Side-chain edits in a minibinder against an Agreia DUF1508 protein

We start with a 63-residue, three-helix minibinder modelled against a DUF1508 domain-containing protein from Agreia.

Target sequence: MTAGASIVFSSFTSAADPMPRAWSRFRDQLVSAEPRPDGRTHSDLDEPRSGPVCVWRLLASNNRELGRSAVLYRTFLDARAAVFDARLVASEFEIRSVHGPNAGTHGWFALDDDGSPLITCGRWYGAHAASIEAAQHSIEAFQGATVLAEGHRRLSPDRRRSIRETAPTPAPATP

Starting design: MKFNEIPTPEELELYLTIYDYMQAIKNGELTKKEIKMFKDFLKQLTKEQLELALEYIKENKLQ

Folding the sequences together gives this model.
């Protein structure tokens, strides 16, 4: 605990990238495991199906993943704004515990004050208590985390485009 | 020296990329083509990059 947690952002050039796809499926497993009556399924699956995607991840001081965004955002600015907005109401987050797809596995997600999924675990846990402790730790760390200004990542395993398709550059204004 | 170094944003991005792909492979989320592309990507890394990424993955699995 000598250094605090951080929130980093990952950008993908395409929603078809395997990572946004896997992210969305994992989130759906968590959210659909909770019956609809108490946690309104946020039907803002208006997440990107094409084009760029940005997500955020909460890292411990040793860079271990504590949690990740439930939402896939269209832009870095949207993702970052959502983090700052969520921090304003973090005392009102509601933790939901879920059973995983296999017996004996557990996960968690957190609802914001509007009842929308906001933060999820990044993996399944082998014990309910471990999942709950991880959720509580993650919410506490989220409130004080350093929000990085950028953290663009090229996740296309394409051989030779890494330099030409580096992070989006804020273009100068028109002349 | 990893124990005294804070990774740069680029290094952290690399470790997270490898971590995420390894998890996707474990979960059966990748096609054979995507796995091959990831393996080819790994061949472009230095030994040090690979060792640090594997250490990152190990630390995330200590749970």
């Amino acid at each position: 605990m000598t250094a605090g947690a951080s929130i980093v952002f990952s950008s993908f050039t395409s929603a078809a990238d395997p990572m946004p796809r896997a992210w969305s499926r994992f989130r759906d497993q968590l959210v659909s495991a909770e019956p609809r009556p108490d946690g309104r399924t946020h039907s803002d699956l208006d997440e990107p199906r094409s084009g760029p995607v940005c997500v955020w991840r909460l890292l411990a001081s040793n860079n271990r993943e504590l949690g990740r965004s439930a939402v896939l955002y269209r832009t870095f600015l949207d993702a970052r704004a959502a983090v700052f907005d969520a921090r304003l109401v973090a005392s009102e987050f509601e933790i939901r515990s879920v059973h995983g797809p296999n017996a004996g596995t557990h996960g968690w997600f957190a609802l914001d004050d509007d009842g929308s999924p906001l933060i999820t675990c990044g993996r399944w846990y082998g014990a309910h208590a471990a999942s709950i402790e991880a959720a509580q730790h993650s919410i506490e760390a989220f409130q004080g985390a350093t929000v990085l200004a950028e953290g663009h990542r090229r996740l296309s395993p394409d051989r030779r485009r890494s330099i030409r398709e580096t992070a989006p550059t804020p273009a100068p204004a028109t002349p | 020296m990893k124990f005294n170094e804070i990774p740069t944003p680029e290094e952290l991005e690399l470790y997270l990329t490898i971590y995420d792909y390894m998890q996707a492979i474990k979960n059966g989320e990748l096609t054979k083509k995507e796995i091959k592309m990831f393996k080819d990507f790994l061949k472009q890394l230095t030994k040090e990059q690979l060792e640090l990424a594997l250490e990152y993955i190990k630390e995330n699995k200590l749970q």

Every structure and binding outcome here comes from computation rather than experiment. The binder's first helix lies across the site, with Asp20 forming a salt bridge to target Arg57 and Tyr21 resting against target Met19 and Pro157. Glu29 in the following loop and Glu34 in the second helix pair with target Arg25 and Arg21 respectively, while the third helix meets the target strand from Asn63 to Glu65. Each variant is built on, and compared with, the best design so far, which we call the template.

Is Asn60Gln with Leu62Lys a neutral change as far as binding goes? Yes, it is predicted to be roughly neutral, and the template stays. In the third helix, the longer Gln60 keeps the hydrogen bond to target Glu65's backbone and adds one to Asn63's, while loop residue Lys62 only grazes target Arg64. The binder shifts, however, and its Tyr21 and Phe41 leave target Pro157, perhaps cancelling any gain.

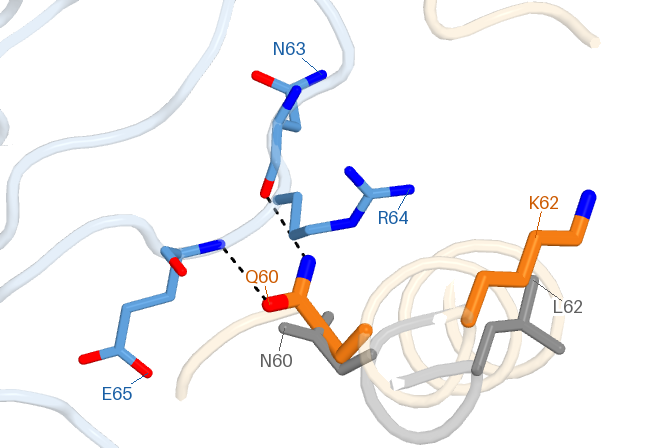
Asn60Gln and Leu62Lys, with old side chains gray, new ones orange, and target Asn63, Arg64 and Glu65 blue. The close-ups each come from a single predicted structure, whose polar contacts are dashed; a bond that most other predictions lack is treated as absent in the text.

How would you characterise the impact of Glu11Gln on the bound state? The modelled bound state is stabilised, and this variant becomes the template. Neither side chain at this first-helix position holds a steady target contact, though binder Tyr21 gains a hydrogen bond to target Asp17. Any benefit from removing the charge seems indirect.

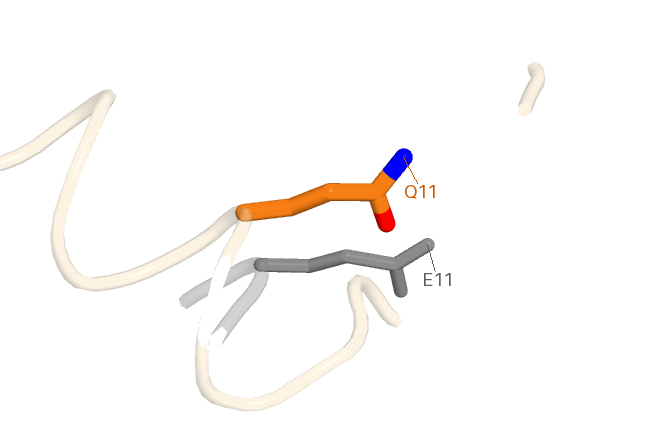
Glu11Gln, with no target residue close enough to draw.

Which direction does binding move with Tyr21Trp? Downward, in the prediction, so we keep tyrosine. Tryptophan still lies against target Pro18, Met19 and Pro157, but the hydrogen bond to Asp17 is gone. The missing hydroxyl or the bulkier ring may be responsible.

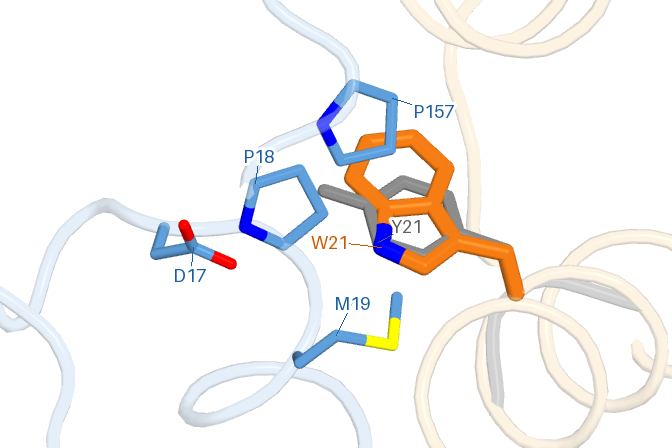
Tyr21Trp among target Asp17, Pro18, Met19 and Pro157.

If we make Glu34Met, do we lose affinity? Yes, predicted affinity falls sharply. Binder Glu34 rests on target Pro18 and forms a salt bridge with Arg21; with methionine, the binder cannot be placed reliably. An uncharged side chain cannot replace that ion pair, which probably anchors the second helix.

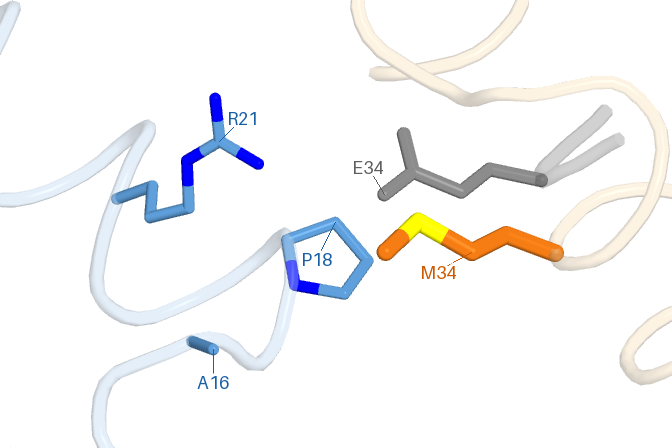
Glu34Met beside target Ala16, Pro18 and Arg21.

Is Asp20Asn with Glu59Phe a neutral change? No, it is predicted to be highly detrimental, leaving the bound arrangement uncertain. In the template, Asp20 pairs with target Arg57 and Arg154, whereas third-helix Glu59 merely brushes target Arg64. Losing the aspartate's charge is the likelier cause, although the paired edits prevent a firm assignment.

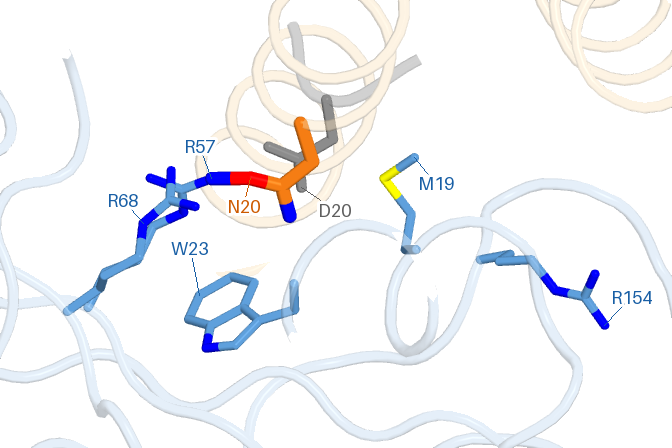
Asp20Asn with target Met19, Trp23, Arg57, Arg68 and Arg154.

What do Glu13Ile and Thr17Gly do to the bound state? They greatly destabilise it in the model, and no dependable pose emerges. In the template's first helix, Glu13 lies against target Arg154, while Thr17 hydrogen bonds to that arginine and touches target Leu155. Both polar side chains disappear, and glycine may also loosen the helix, so either edit could matter.

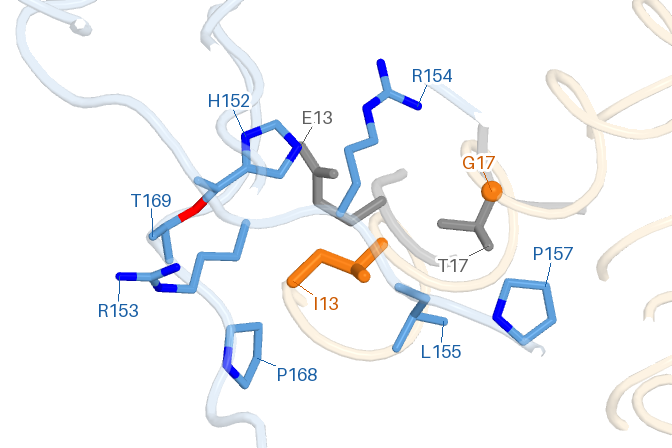
Glu13Ile and Thr17Gly near target His152, Arg153, Arg154, Leu155 and Pro157.

Which way does binding move with Tyr21Gln? Steeply downward, by prediction, with no trustworthy placement of the binder. Glutamine can hydrogen bond but offers no ring to target Pro18, Met19 and Pro157. Since tryptophan costs less, aromatic packing appears to be this position's main contribution.

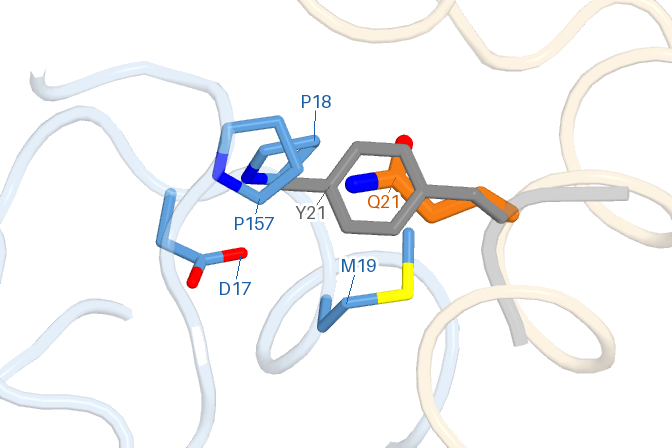
Tyr21Gln, laid onto the earlier design's pose, with target Asp17, Pro18, Met19 and Pro157.

If we make Leu12Asn, do we lose affinity? Yes, computed affinity falls. First-helix Leu12 sits against target Leu59 and Asn63. Asparagine hydrogen bonds to Asn63 but gives up Leu59, and the binder shifts. Despite new contacts elsewhere, trading hydrophobic packing for a polar bond seems unfavourable here.

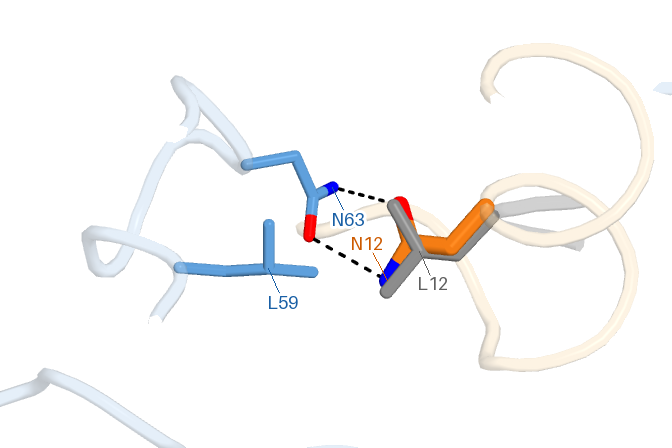
Leu12Asn beside target Leu59 and Asn63.

Is Ile6Ala neutral for binding? No, it is predicted to be detrimental. Neither residue in this binder loop steadily touches the target, yet the pose moves and binder Tyr21 loses its hydrogen bond to target Asp17. Isoleucine may support the binder's own shape, but direct contacts do not explain the result.

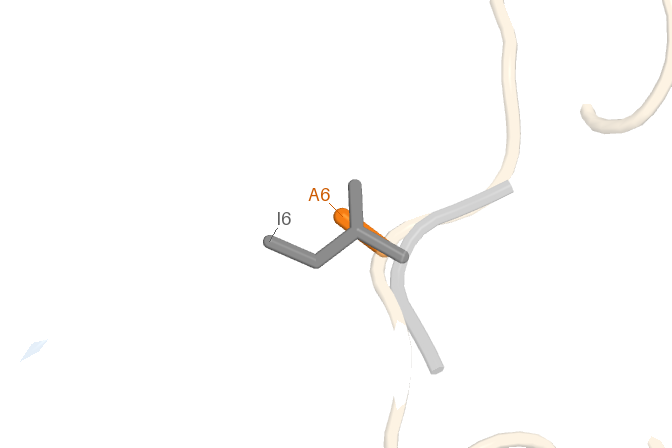
Ile6Ala, with the old binder laid onto the new pose and no target residue near enough to draw.

How would you characterise the impact of Glu29Leu with Asn60Ile? The computed bound state is stabilised, and both edits enter the template. Leu29 gives up the salt bridge to target Arg25, keeps its backbone hydrogen bond to target Arg21, and settles against that helix's Ala22 and Phe26. Ile60 still touches target Arg64 but loses the bond to Glu65's backbone. The pose shifts, bringing binder Met37 onto target Pro18. Better hydrophobic packing plausibly outweighs the lost polar contacts, though neither edit can be credited alone.

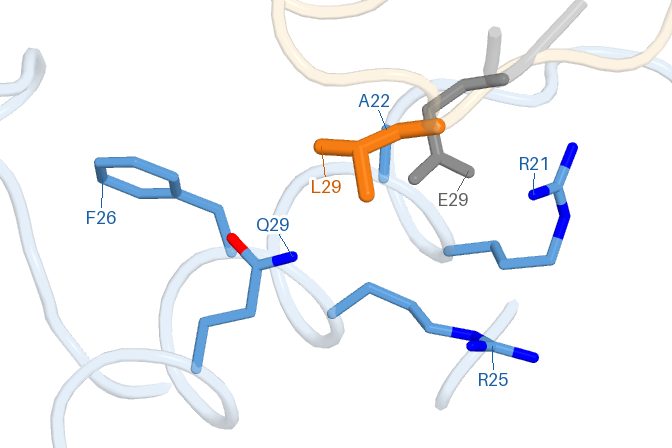
Glu29Leu with target Arg21, Ala22, Arg25, Phe26 and Gln29.

Where does binding go with Lys2Gly and Asn4Tyr? Almost nowhere; the prediction stays about flat, and neither is kept. Both sit in the binder's opening loop, where position 2 has no lasting target contact before or after, and Tyr4 gains only a glancing touch on target Pro175.

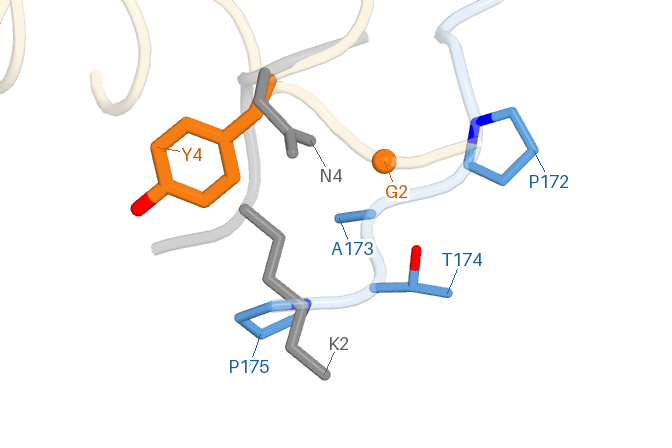
Lys2Gly and Asn4Tyr near target Pro172 through Pro175, with the old binder laid onto the new pose.

If we make Lys2Val, do we lose affinity? No, predicted affinity is about the same, and the template stands. Valine, like lysine, finds no steady partner on the target, suggesting that this charge contributes little.

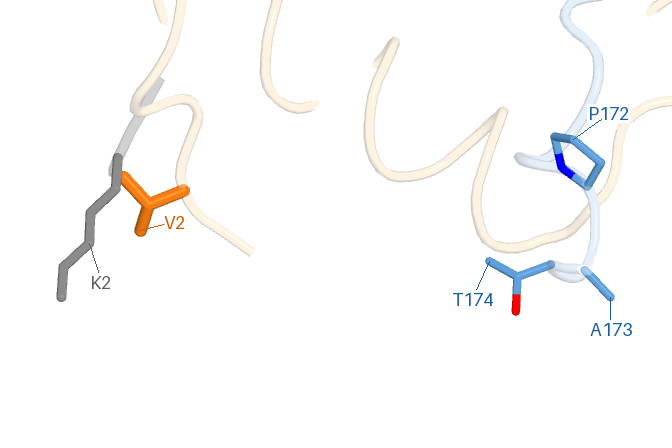
Lys2Val with target Pro172, Ala173 and Thr174.

Is Glu13Phe with Tyr19Arg a neutral change? No, the model finds it detrimental. Template Glu13 now holds target Arg154 through a salt bridge and a bond to its backbone; phenylalanine loses both and lies against target Val8 and His152. Further along the first helix, Arg19 replaces tyrosine's hydrogen bond to target Glu65 with a salt bridge, but brings positive charge close to target Arg57. Either the lost pairing or the repulsion could be responsible.

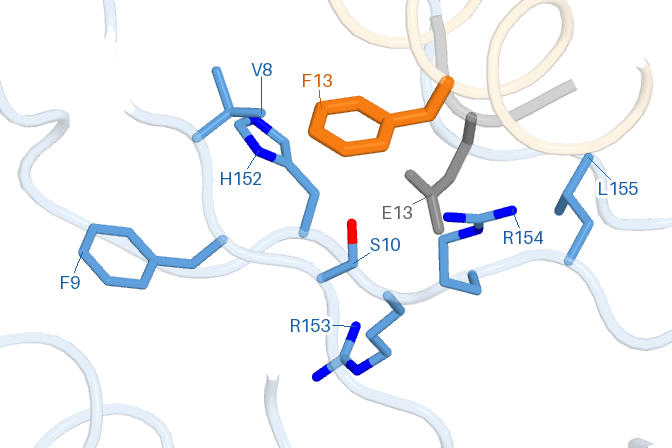
Glu13Phe among target residues including Val8, His152, Arg153 and Arg154.

How does Lys2Trp affect the bound state? The modelled state is essentially unaltered, so lysine stays. Even this large ring makes no persistent target contact, in keeping with the other edits at this position.

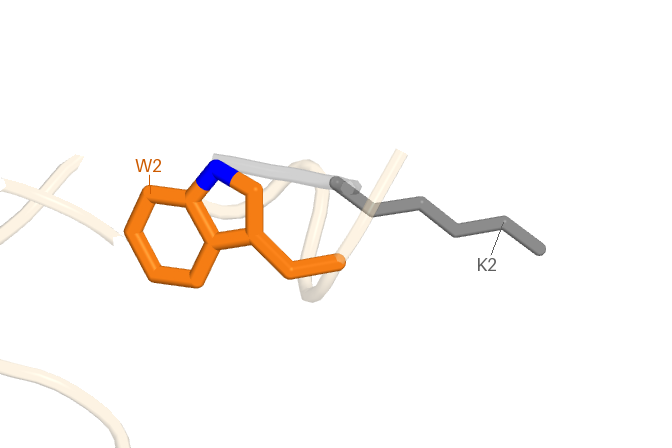
Lys2Trp, with the old binder laid onto the new pose and no target residue within drawing range.

Which direction does binding move with Leu16Glu? Upward, in the prediction, giving a new template. First-helix Leu16 rests on target Arg57, with its backbone bonded to target Arg154, whereas glutamate only skims target Asn63 and Arg154. Some contacts elsewhere are lost, but binder Glu13 gains hydrogen bonds to target His152 and the Leu155 backbone. The benefit may come from that adjustment, or from adding negative charge near several arginines.

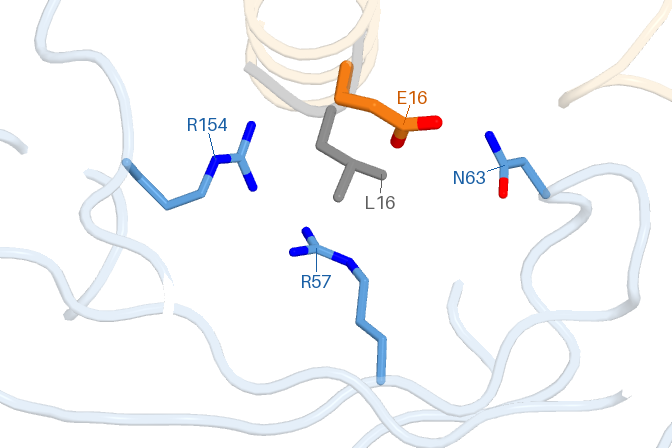
Leu16Glu beside target Arg57, Asn63 and Arg154.

Does Leu30Glu cost us affinity? Yes, expected affinity drops steeply, and the binder has no convincing pose. Leu30, in the loop after the first helix, covers target Pro18. A carboxylate would probably pay heavily for shedding water against that nonpolar ring.

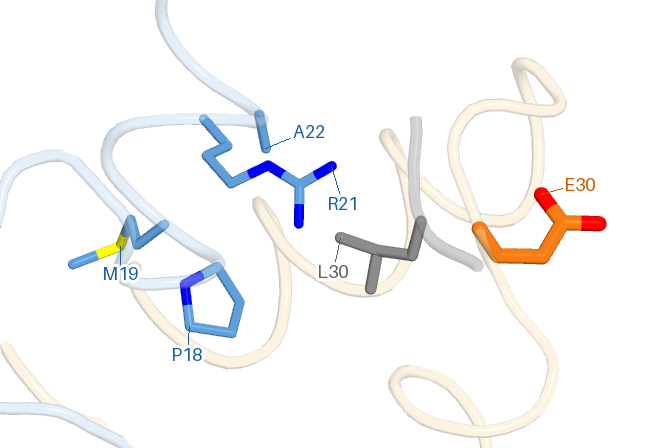
Leu30Glu with target Pro18, Met19, Arg21 and Ala22.

Is Glu13His neutral as far as binding goes? No, it is computed to be detrimental. Histidine touches target Arg154 and bonds to Arg153's backbone, but lacks glutamate's salt bridge to Arg154 and its bonds to target His152 and Leu155. This single edit suggests that the target loop prefers an acid, consistent with both paired variants that replace Glu13.

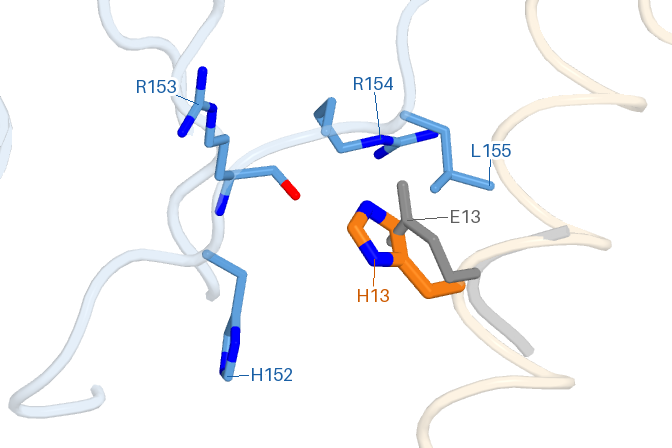
Glu13His against target His152, Arg153, Arg154 and Leu155.

What is the impact of Glu10Leu with Tyr21Asn on the bound state? It is strongly destabilised in the model. First-helix position 10 exchanges a faint contact with target Glu165 for packing against Thr166. Binder Asn21 retains target Met19 but loses Pro18 and Pro157, and binder Glu13 loses its salt bridge. The earlier glutamine result points toward the missing ring, although Leu10 may contribute.

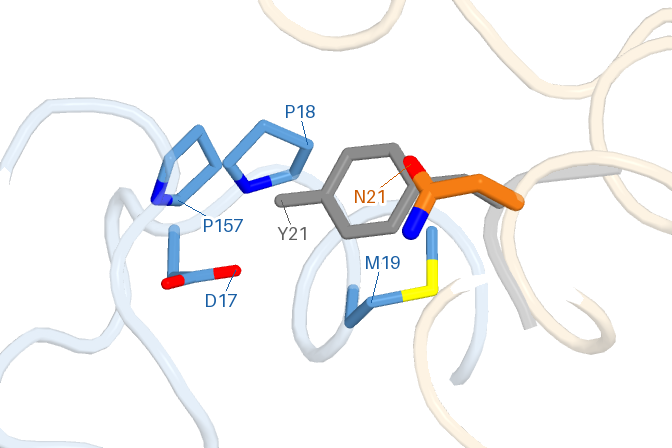
Tyr21Asn with target Asp17, Pro18, Met19 and Pro157.

Which way does binding move with Tyr19Glu and Asn27His? Downward, by prediction, so neither is adopted. In the first helix, position 19 loses its light contacts with target Glu65 and Arg123, while His27 sits more firmly than asparagine on target Phe26 and Trp124. Binder Gln44 also leaves target Ile163. Repulsion between the new glutamate and target Glu65 is possible, but the contacts do not settle the cause.

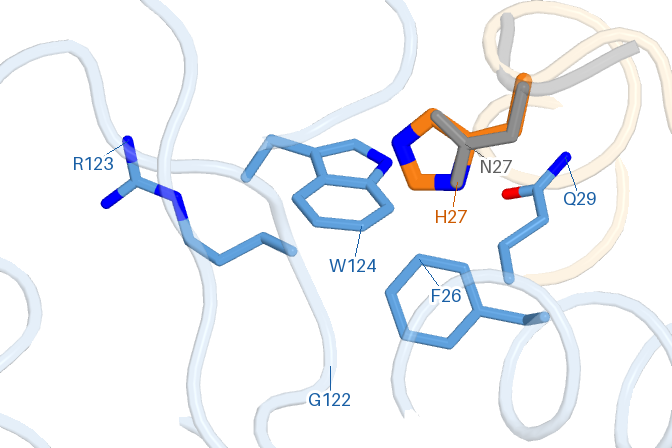
Asn27His near target Phe26, Gln29, Gly122, Arg123 and Trp124.

The best design overall carries Glu11Gln, Leu16Glu, Glu29Leu and Asn60Ile. It is predicted to bind far better than the start, with a confidently modelled interface.

Final design: MKFNEIPTPEQLELYETIYDYMQAIKNGLLTKKEIKMFKDFLKQLTKEQLELALEYIKEIKLQ

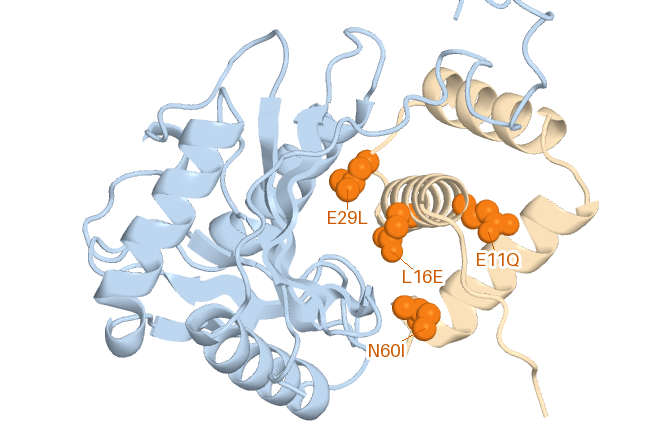
The final complex, with the target pale blue, the binder pale orange and side chains that differ from the start as orange spheres.

So what does this target want from a binder? The predictions favour acids facing its arginines: binder Glu13 at target Arg154, Asp20 at target Arg57 and Arg154, and Glu34 at target Arg21, with binder Thr17 adding a hydrogen bond to Arg154. They favour an aromatic ring at binder position 21, preferably tyrosine, against target Pro18, Met19 and Pro157, and leucines at binder positions 12 and 30. Binder Leu29 and Ile60 are favoured as a pair, while Ile6, Gln11 and Glu16 seem to help indirectly and position 2 tolerates varied side chains. The predictions argue against removing the paired acids, replacing the ring at position 21 with a small polar group, or putting charge against target Pro18.